The binder covers a patch of a glyoxalase from Clostridium botulinum where an exposed strand runs beside a helix. The strand offers backbone hydrogen bonds, and both offer nonpolar side chains.

Target: MKIKTLDHLVLTVRDINESINFYVNVLNMDLRMLNNECSLFYADKKINLHKRPGELQPCAKYPVPGSTDLCFEVESENPSETMENKINDLKNYINKKGILIEQGPVERVGSKGPMKSIYIRDPDENLIELSIYYN

Starting minibinder, 73 residues: MVFLRLTNIESGSTATFEIDADSDYYDAVVNEGIDFKSDEGKEILAKVLNAHGVSADLEDADDYTFEVVYEDN

Backbone model:
Amino acid sequence: MKIKTLDHLVLTVRDINESINFYVNVLNMDLRMLNNECSLFYADKKINLHKRPGELQPCAKYPVPGSTDLCFEVESENPSETMENKINDLKNYINKKGILIEQGPVERVGSKGPMKSIYIRDPDENLIELSIYYN
Amino acid sequence: MVFLRLTNIESGSTATFEIDADSDYYDAVVNEGIDFKSDEGKEILAKVLNAHGVSADLEDADDYTFEVVYEDN
């Protein structure tokens, strides 16, 4: 037995509408509402949002809003640009959305090697790292 | 199943909502081709969102295009 991929995760949130606004309107994820289940899609992955701790069973033992650190790889609109231009475009986008950049740009090492990152907070104060890989 | 899909004109991001066959707006959405940018259409959009407990900034109909989507099974 060997894990292939992380198929999806669950975030428990304090206010689902604030979370939808952040993940859909700031991070440009896709929303799907079916049978009162709230799912966010990005690329070929899914995040499920739960409105309160224990909304659905089985669940995490401590489904605490704000307890999660996530890193998302950001797709560049202009992939042939320099890293400096890519990260500046990202910063300008986040600033135009009125989101505070808590830290960055900084150098980091992700699963595919070196990358440059900025850090923001979602509505529950989860830490969100937005990263662009070097070639 | 039948869904209403909103596509954000600027970002291309989508929001997709199941339309309950028993809802009082089903025919307006699915069969009659309601204009969601009209006053009546905006009221129906608010009903669709409210049926799913959603009140996020998805209610400005001018920011979106609208499509009825059919998924079988």

The binder's second strand pairs with target L31 and M33, while a binder loop rests against target N17 and I20 on the helix. Mutations are always in the binder, and each trial alters the running best, initially the starting design. All structures and binding effects here are a model's best guesses; none is measured.

Trial 1. Binder H52 rests on target M33, and A56 contacts target N17 and I20. True or false: H52M/A56V weakens binding?

Prediction: True. M52 still meets target M33, but V56 has no stable contact. Losing that hold on the helix may matter, though either mutation could be responsible.

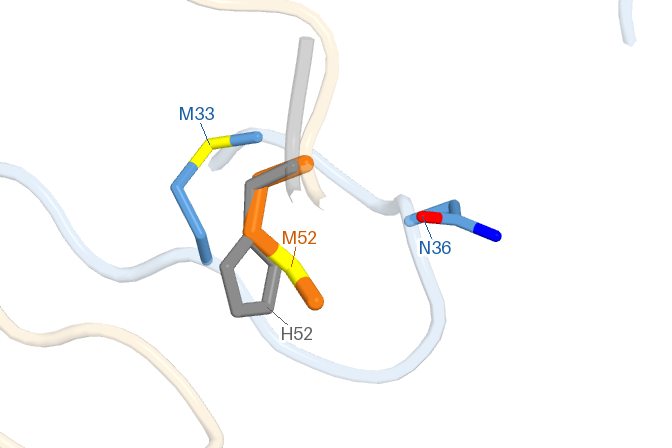
H52M beside target M33 and N36, with the old side chain gray, the new one orange and target residues blue. Only one of the repeated predictions is pictured each time, with dashes for its possible hydrogen bonds; the text goes by what most predictions agree on, which may be fewer bonds.

Trial 2. Binder F3 lies against target R32 and L34, and A56 against the helix. Gain, loss or no change from F3L/A56T?

Prediction: Essentially no change, so the starting design stays. Both replacements only graze the target, while binder T16 picks up target R32. Neither original side chain appears indispensable.

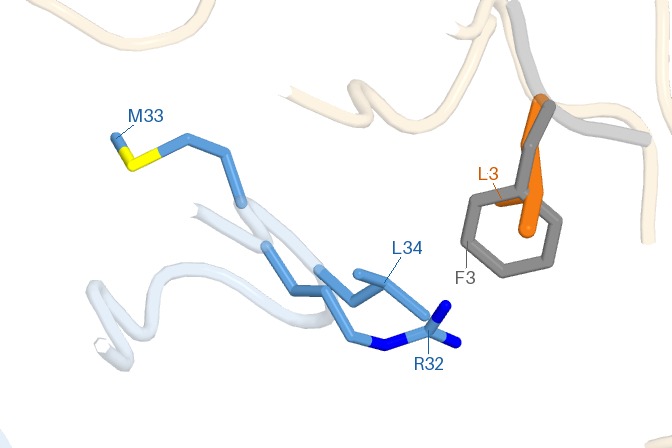
F3L with target R32, M33 and L34.

Trial 3. Binder E18 hydrogen-bonds to the backbone of target M33 and N35 and touches target L34; V54 nestles against target I20 and M33. What does E18V/V54E do to binding?

Prediction: Binding becomes much weaker, and the model cannot place the binder reliably. A charge at 54 plausibly suits its nonpolar neighbors poorly, and valine at 18 gives up a polar side chain.

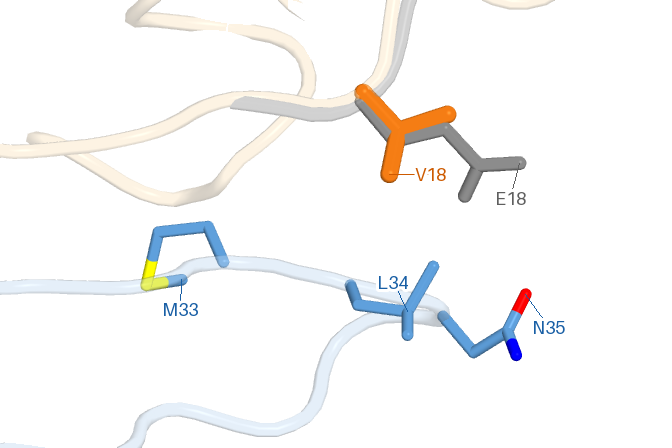
E18V, overlaid on the earlier design's pose, with target M33, L34 and N35.

Trial 4. Binder M1 brushes target L34, and T16 pairs with the backbone of target L31 and M33. True or false: M1S/T16Y makes a weaker binder?

Prediction: True. S1 still grazes target L34, and Y16 keeps the pairing and adds contact with target R32. Binder S13 slips off target N28, so the bulky ring may disturb the strand's fit.

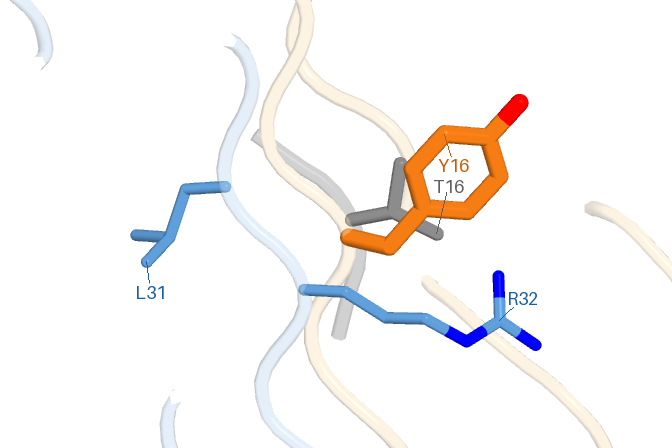
T16Y with target L31 and R32.

Trial 5. Binder T16 sits in the paired strand, and V54 touches target I20 and M33. Gain, loss or no change from T16Y/V54I?

Prediction: Loss. Y16 again reaches target R32 and I54 keeps valine's partners, but hydrogen bonds from binder E18 to target N35 and binder S55 to target N17 disappear. Two losses cast suspicion on tyrosine at 16, although it is never tested alone.

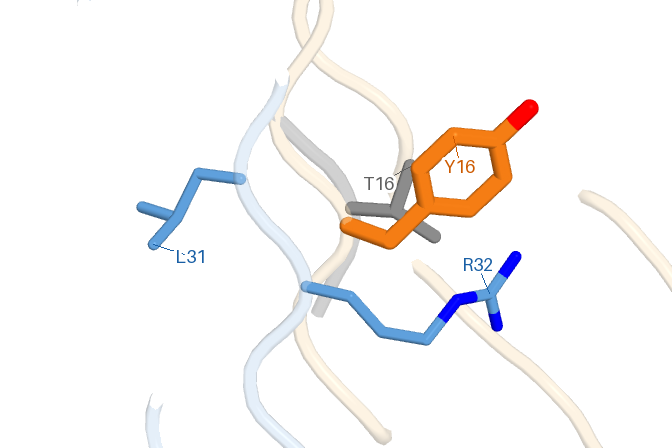
T16Y beside target L31 and R32.

Trial 6. Binder S13 hydrogen-bonds to the backbone of target N28, and E18 meets target M33, L34 and N35. What consequence does S13E/E18N have?

Prediction: Binding weakens sharply, with no dependable binding position. Glutamate at 13 may be too large or be repelled by target D30, and asparagine at 18 may be too short to replace glutamate.

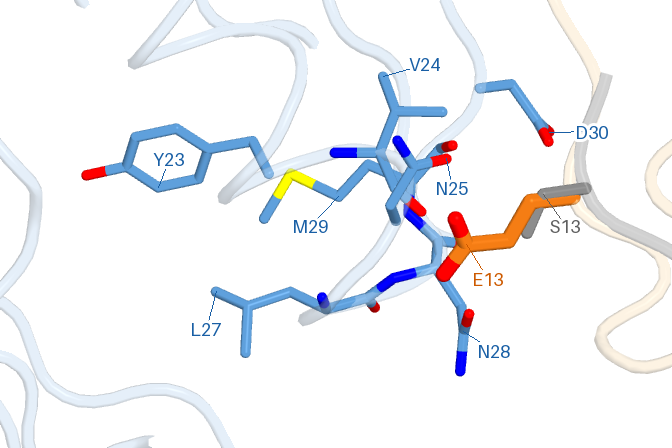
S13E, overlaid on the earlier design's pose, near target N28, M29 and D30.

Trial 7. Binder F3 touches target R32 and L34, and F17 covers target L31 and M33. True or false: F3L/F17W reduces affinity?

Prediction: False; it barely shifts, and the pair is dropped. L3 only skims target R32, while W17 covers the same nonpolar pair as before. There seems to be room for a larger ring, with no evident benefit.

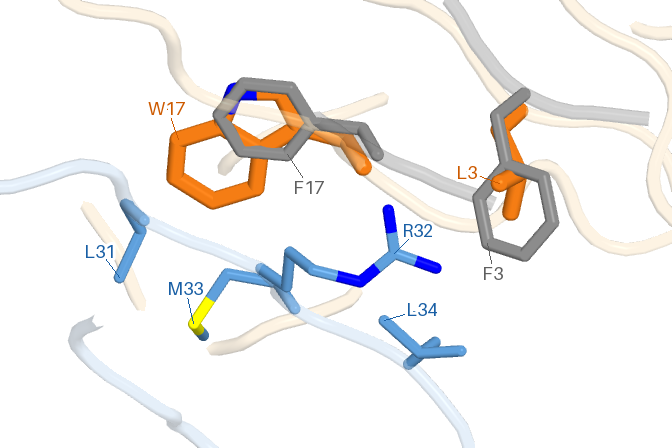
F17W and F3L with target L31, R32, M33 and L34.

Trial 8. Binder S55 hydrogen-bonds to target N17 through both backbone and side chain, and D57 lightly touches target N21 and N25. Gain, loss or no change from S55D/D57S?

Prediction: No real change. D55 keeps only the backbone bond and S57 makes no lasting contact. A new bond from the backbone of binder G53 to target N17 may compensate.

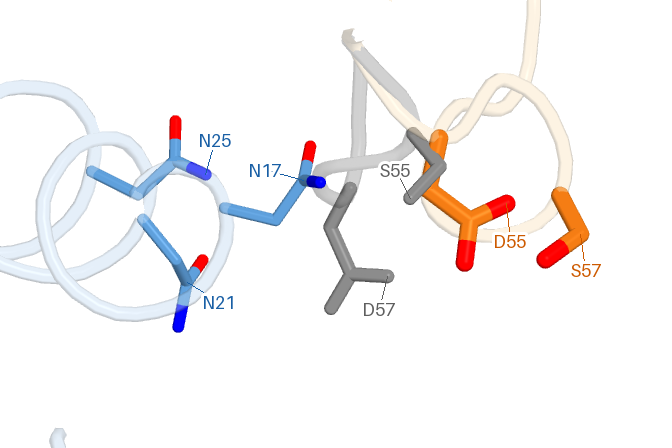
S55D and D57S with target N17, N21 and N25.

Trial 9. Binder A56 contacts target N17 and I20, while L58 grazes target I20, N25 and L31. How does A56M/L58F affect binding?

Prediction: Binding is about the same. M56 merely brushes target N17, and F58 finds no settled partner. The extra nonpolar bulk probably adds little because it is not buried against the target.

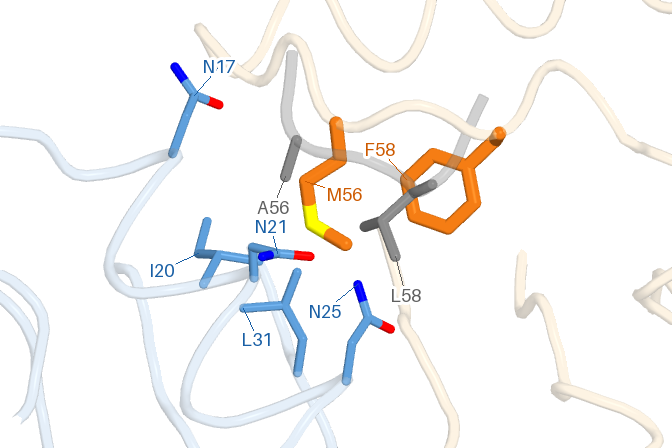
A56M and L58F with target N17, I20, N21, N25 and L31.

Trial 10. Binder F3 lies on target R32 and L34, and A15 on target L31. True or false: F3Y/A15L weakens binding?

Prediction: False; it hardly moves. L15 reaches target V24 as well as L31, but Y3 retains only target L34, and binder E71 loses its salt bridge to target R32. Gains and losses may cancel.

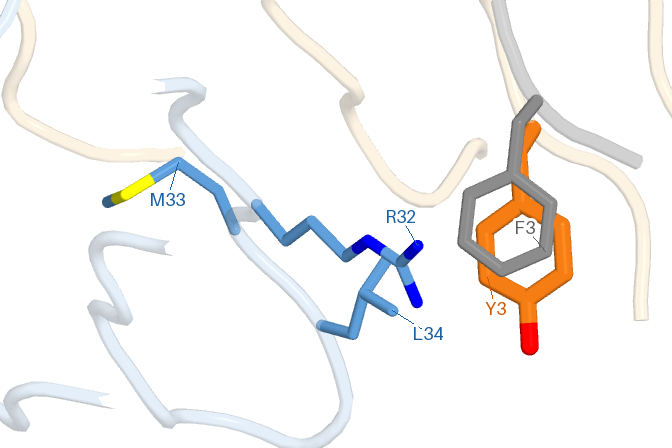
F3Y with target R32, M33 and L34.

Trial 11. Binder E18 contacts target M33, L34 and N35, and A56 sits against target N17 and I20. Gain, loss or no change from E18Q/A56L?

Prediction: No appreciable change, so the starting design remains the running best. L56 just grazes target I20, while Q18 preserves all of glutamate's contacts. Length and polarity may matter more than charge at 18.

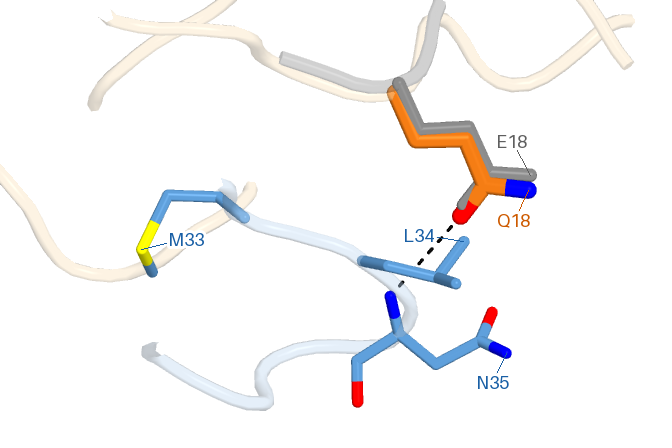
E18Q with target M33, L34 and N35.

Trial 12. Binder T16 pairs with the backbone of target L31 and M33, and Y64, on the third strand, brushes target N25. What consequence does T16D/Y64E have?

Prediction: Binding becomes stronger, and this is the new running best. D16 keeps the pairing and forms a salt bridge with target R32, E64 has no regular contact, and binder L58 settles onto target N17 and I20. The salt bridge is a plausible cause, even with binder R5 now near that same positive charge, but the mutations are not separated.

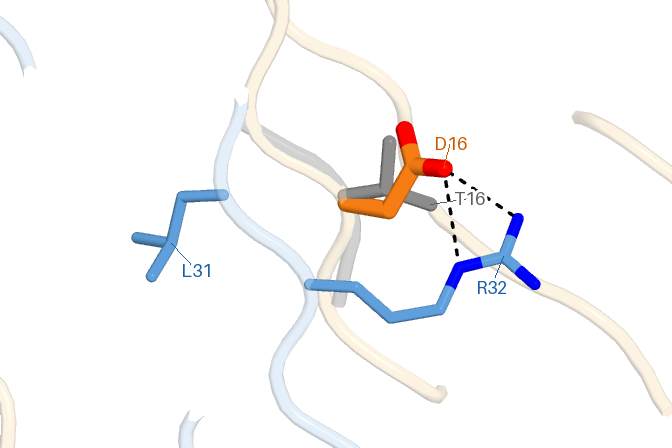
T16D with target L31 and R32.

Trial 13. Binder S13 bonds to the backbone of target N28, and V54 lies against target I20 and M33. True or false: S13A/V54A weakens the running best?

Prediction: True. A13 still touches target N28 but lacks the hydroxyl for the bond, and A54 leaves both nonpolar partners. Either loss could explain the result.

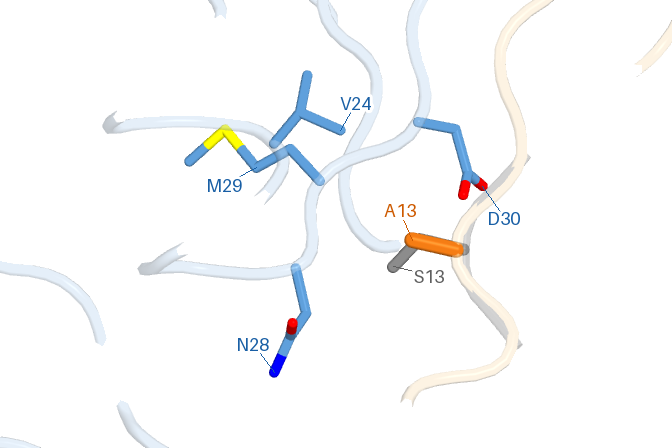
S13A with target V24, N28, M29 and D30.

Trial 14. Binder F36 and E59 are loop residues with no consistent target contact. Gain, loss or no change from F36M/E59F?

Prediction: Gain, and both are carried forward into the running best. M36 stays off the interface, while F59 lands on target I20 and V24, and the backbone of binder L58 bonds to target N25. Covering the helix's nonpolar face likely helps, though an indirect contribution from M36 is possible.

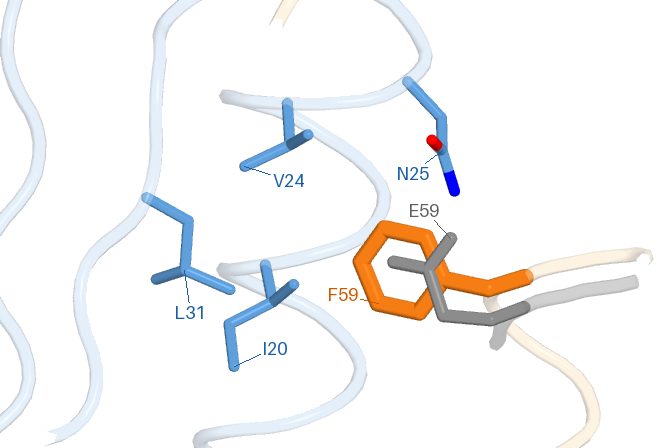
E59F with target I20, V24, N25 and L31.

Trial 15. The backbone of binder T14 bonds to target D30 and L31, and A15 touches target L31. What does T14E/A15F do to binding?

Prediction: Binding becomes weaker. The backbone bonds survive and F15 reaches target V24, but binder F59 loses target I20, and binder S11 and S13 ease off target N28. The two rings may compete for space, and E14 may be repelled by target D30.

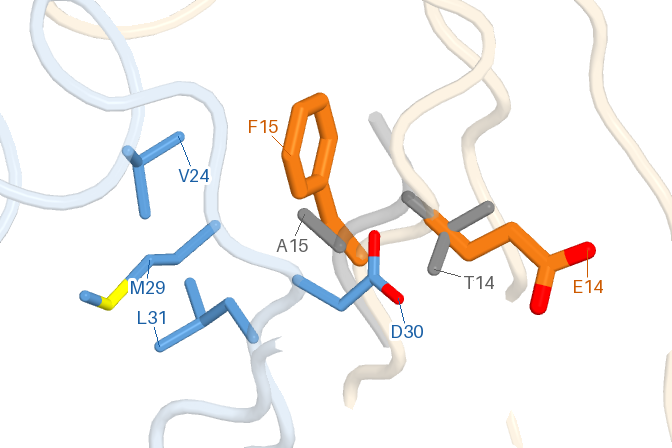
T14E and A15F with target V24, M29, D30 and L31.

Trial 16. Binder F3 rests on target R32 and L34, and F17 on target L31 and M33. True or false: F3G/F17Y makes a weaker binder?

Prediction: True, by a wide margin. Y17 keeps its partners, but G3 loses its hold, binder V54 leaves target M33, and binder F59 leaves target I20. Glycine may destabilize the first strand, and tyrosine's hydroxyl may sit badly in nonpolar surroundings.

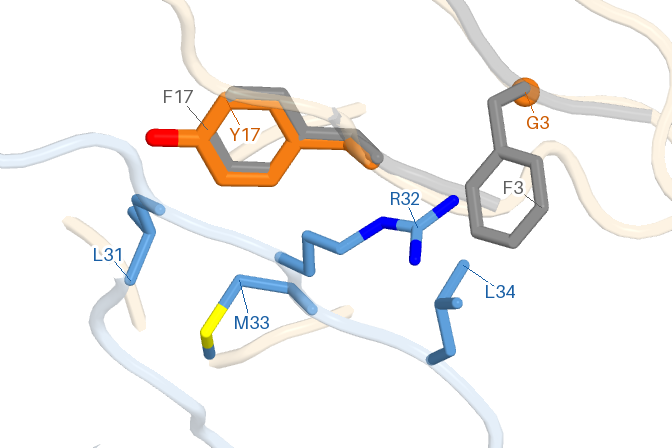
F17Y and F3G with target L31, R32, M33 and L34.

Trial 17. Binder F3 contacts target R32 and L34, and H52 contacts target M33. Gain, loss or no change from F3A/H52Y?

Prediction: Loss. Y52 still meets target M33, but A3 only skims target L34, and binder D16 loses its salt bridge. A bulky residue at 3 may help position target R32, although Y52 could share the blame.

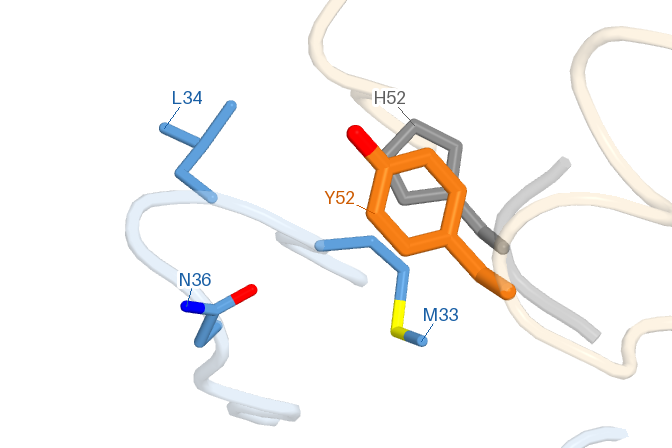
H52Y with target M33, L34 and N36.

Trial 18. Binder F3 lies against target R32 and L34, and S11 against target N28. What consequence does F3L/S11D have?

Prediction: Binding weakens. L3 makes only glancing contacts, and D11 stays on target N28, but binder S13 loses its hydrogen bond there. F3L is tolerated in earlier pairs, which points tentatively to D11.

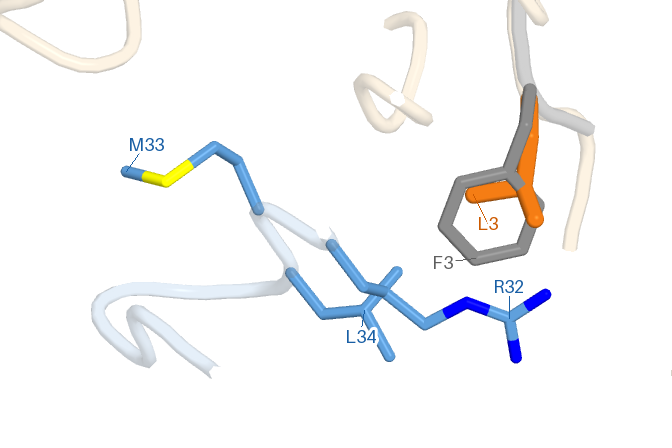
F3L beside target R32, M33 and L34.

The best design overall comes from trial 14 and carries T16D/F36M/E59F/Y64E. It is predicted to bind far better than the starting design.

Final sequence: MVFLRLTNIESGSTADFEIDADSDYYDAVVNEGIDMKSDEGKEILAKVLNAHGVSADLFDADDETFEVVYEDN

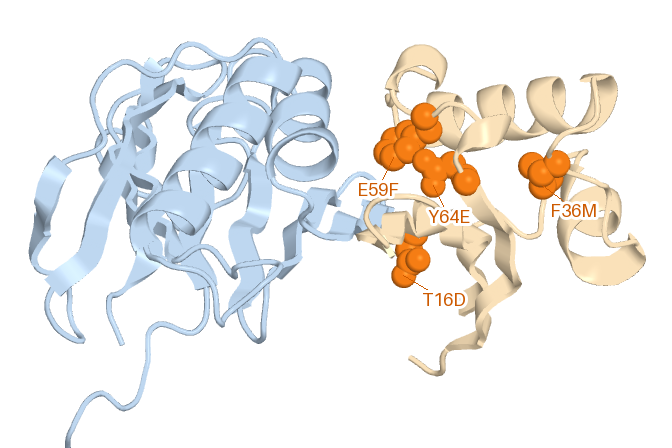
The final complex, target pale blue and binder pale orange, with side chains that differ from the start as orange spheres.

The predictions favor a binder whose residues 14 to 18 pair with the target's exposed strand. Around target R32, they favor aspartate at binder 16, glutamate at 71 and a bulky nonpolar residue at 3. The target's nonpolar patch of I20, V24, L31 and M33 suits phenylalanine at binder 17 and 59, valine at 54 and a modest side chain at 15. At the edges, serine at binder 13 bonds to target N28, glutamate or glutamine fits at 18, and the loop backbone bonds to target N17 and N25. Extra bulk at 56 brings no predicted gain.

Since every trial changes two residues, the warnings are tentative. The predictions disfavor tyrosine at binder 16 or 17, phenylalanine at 15, tiny residues at 3, acidic residues at 11, 13 or 14, shorter side chains at 18, and replacing H52 or V54.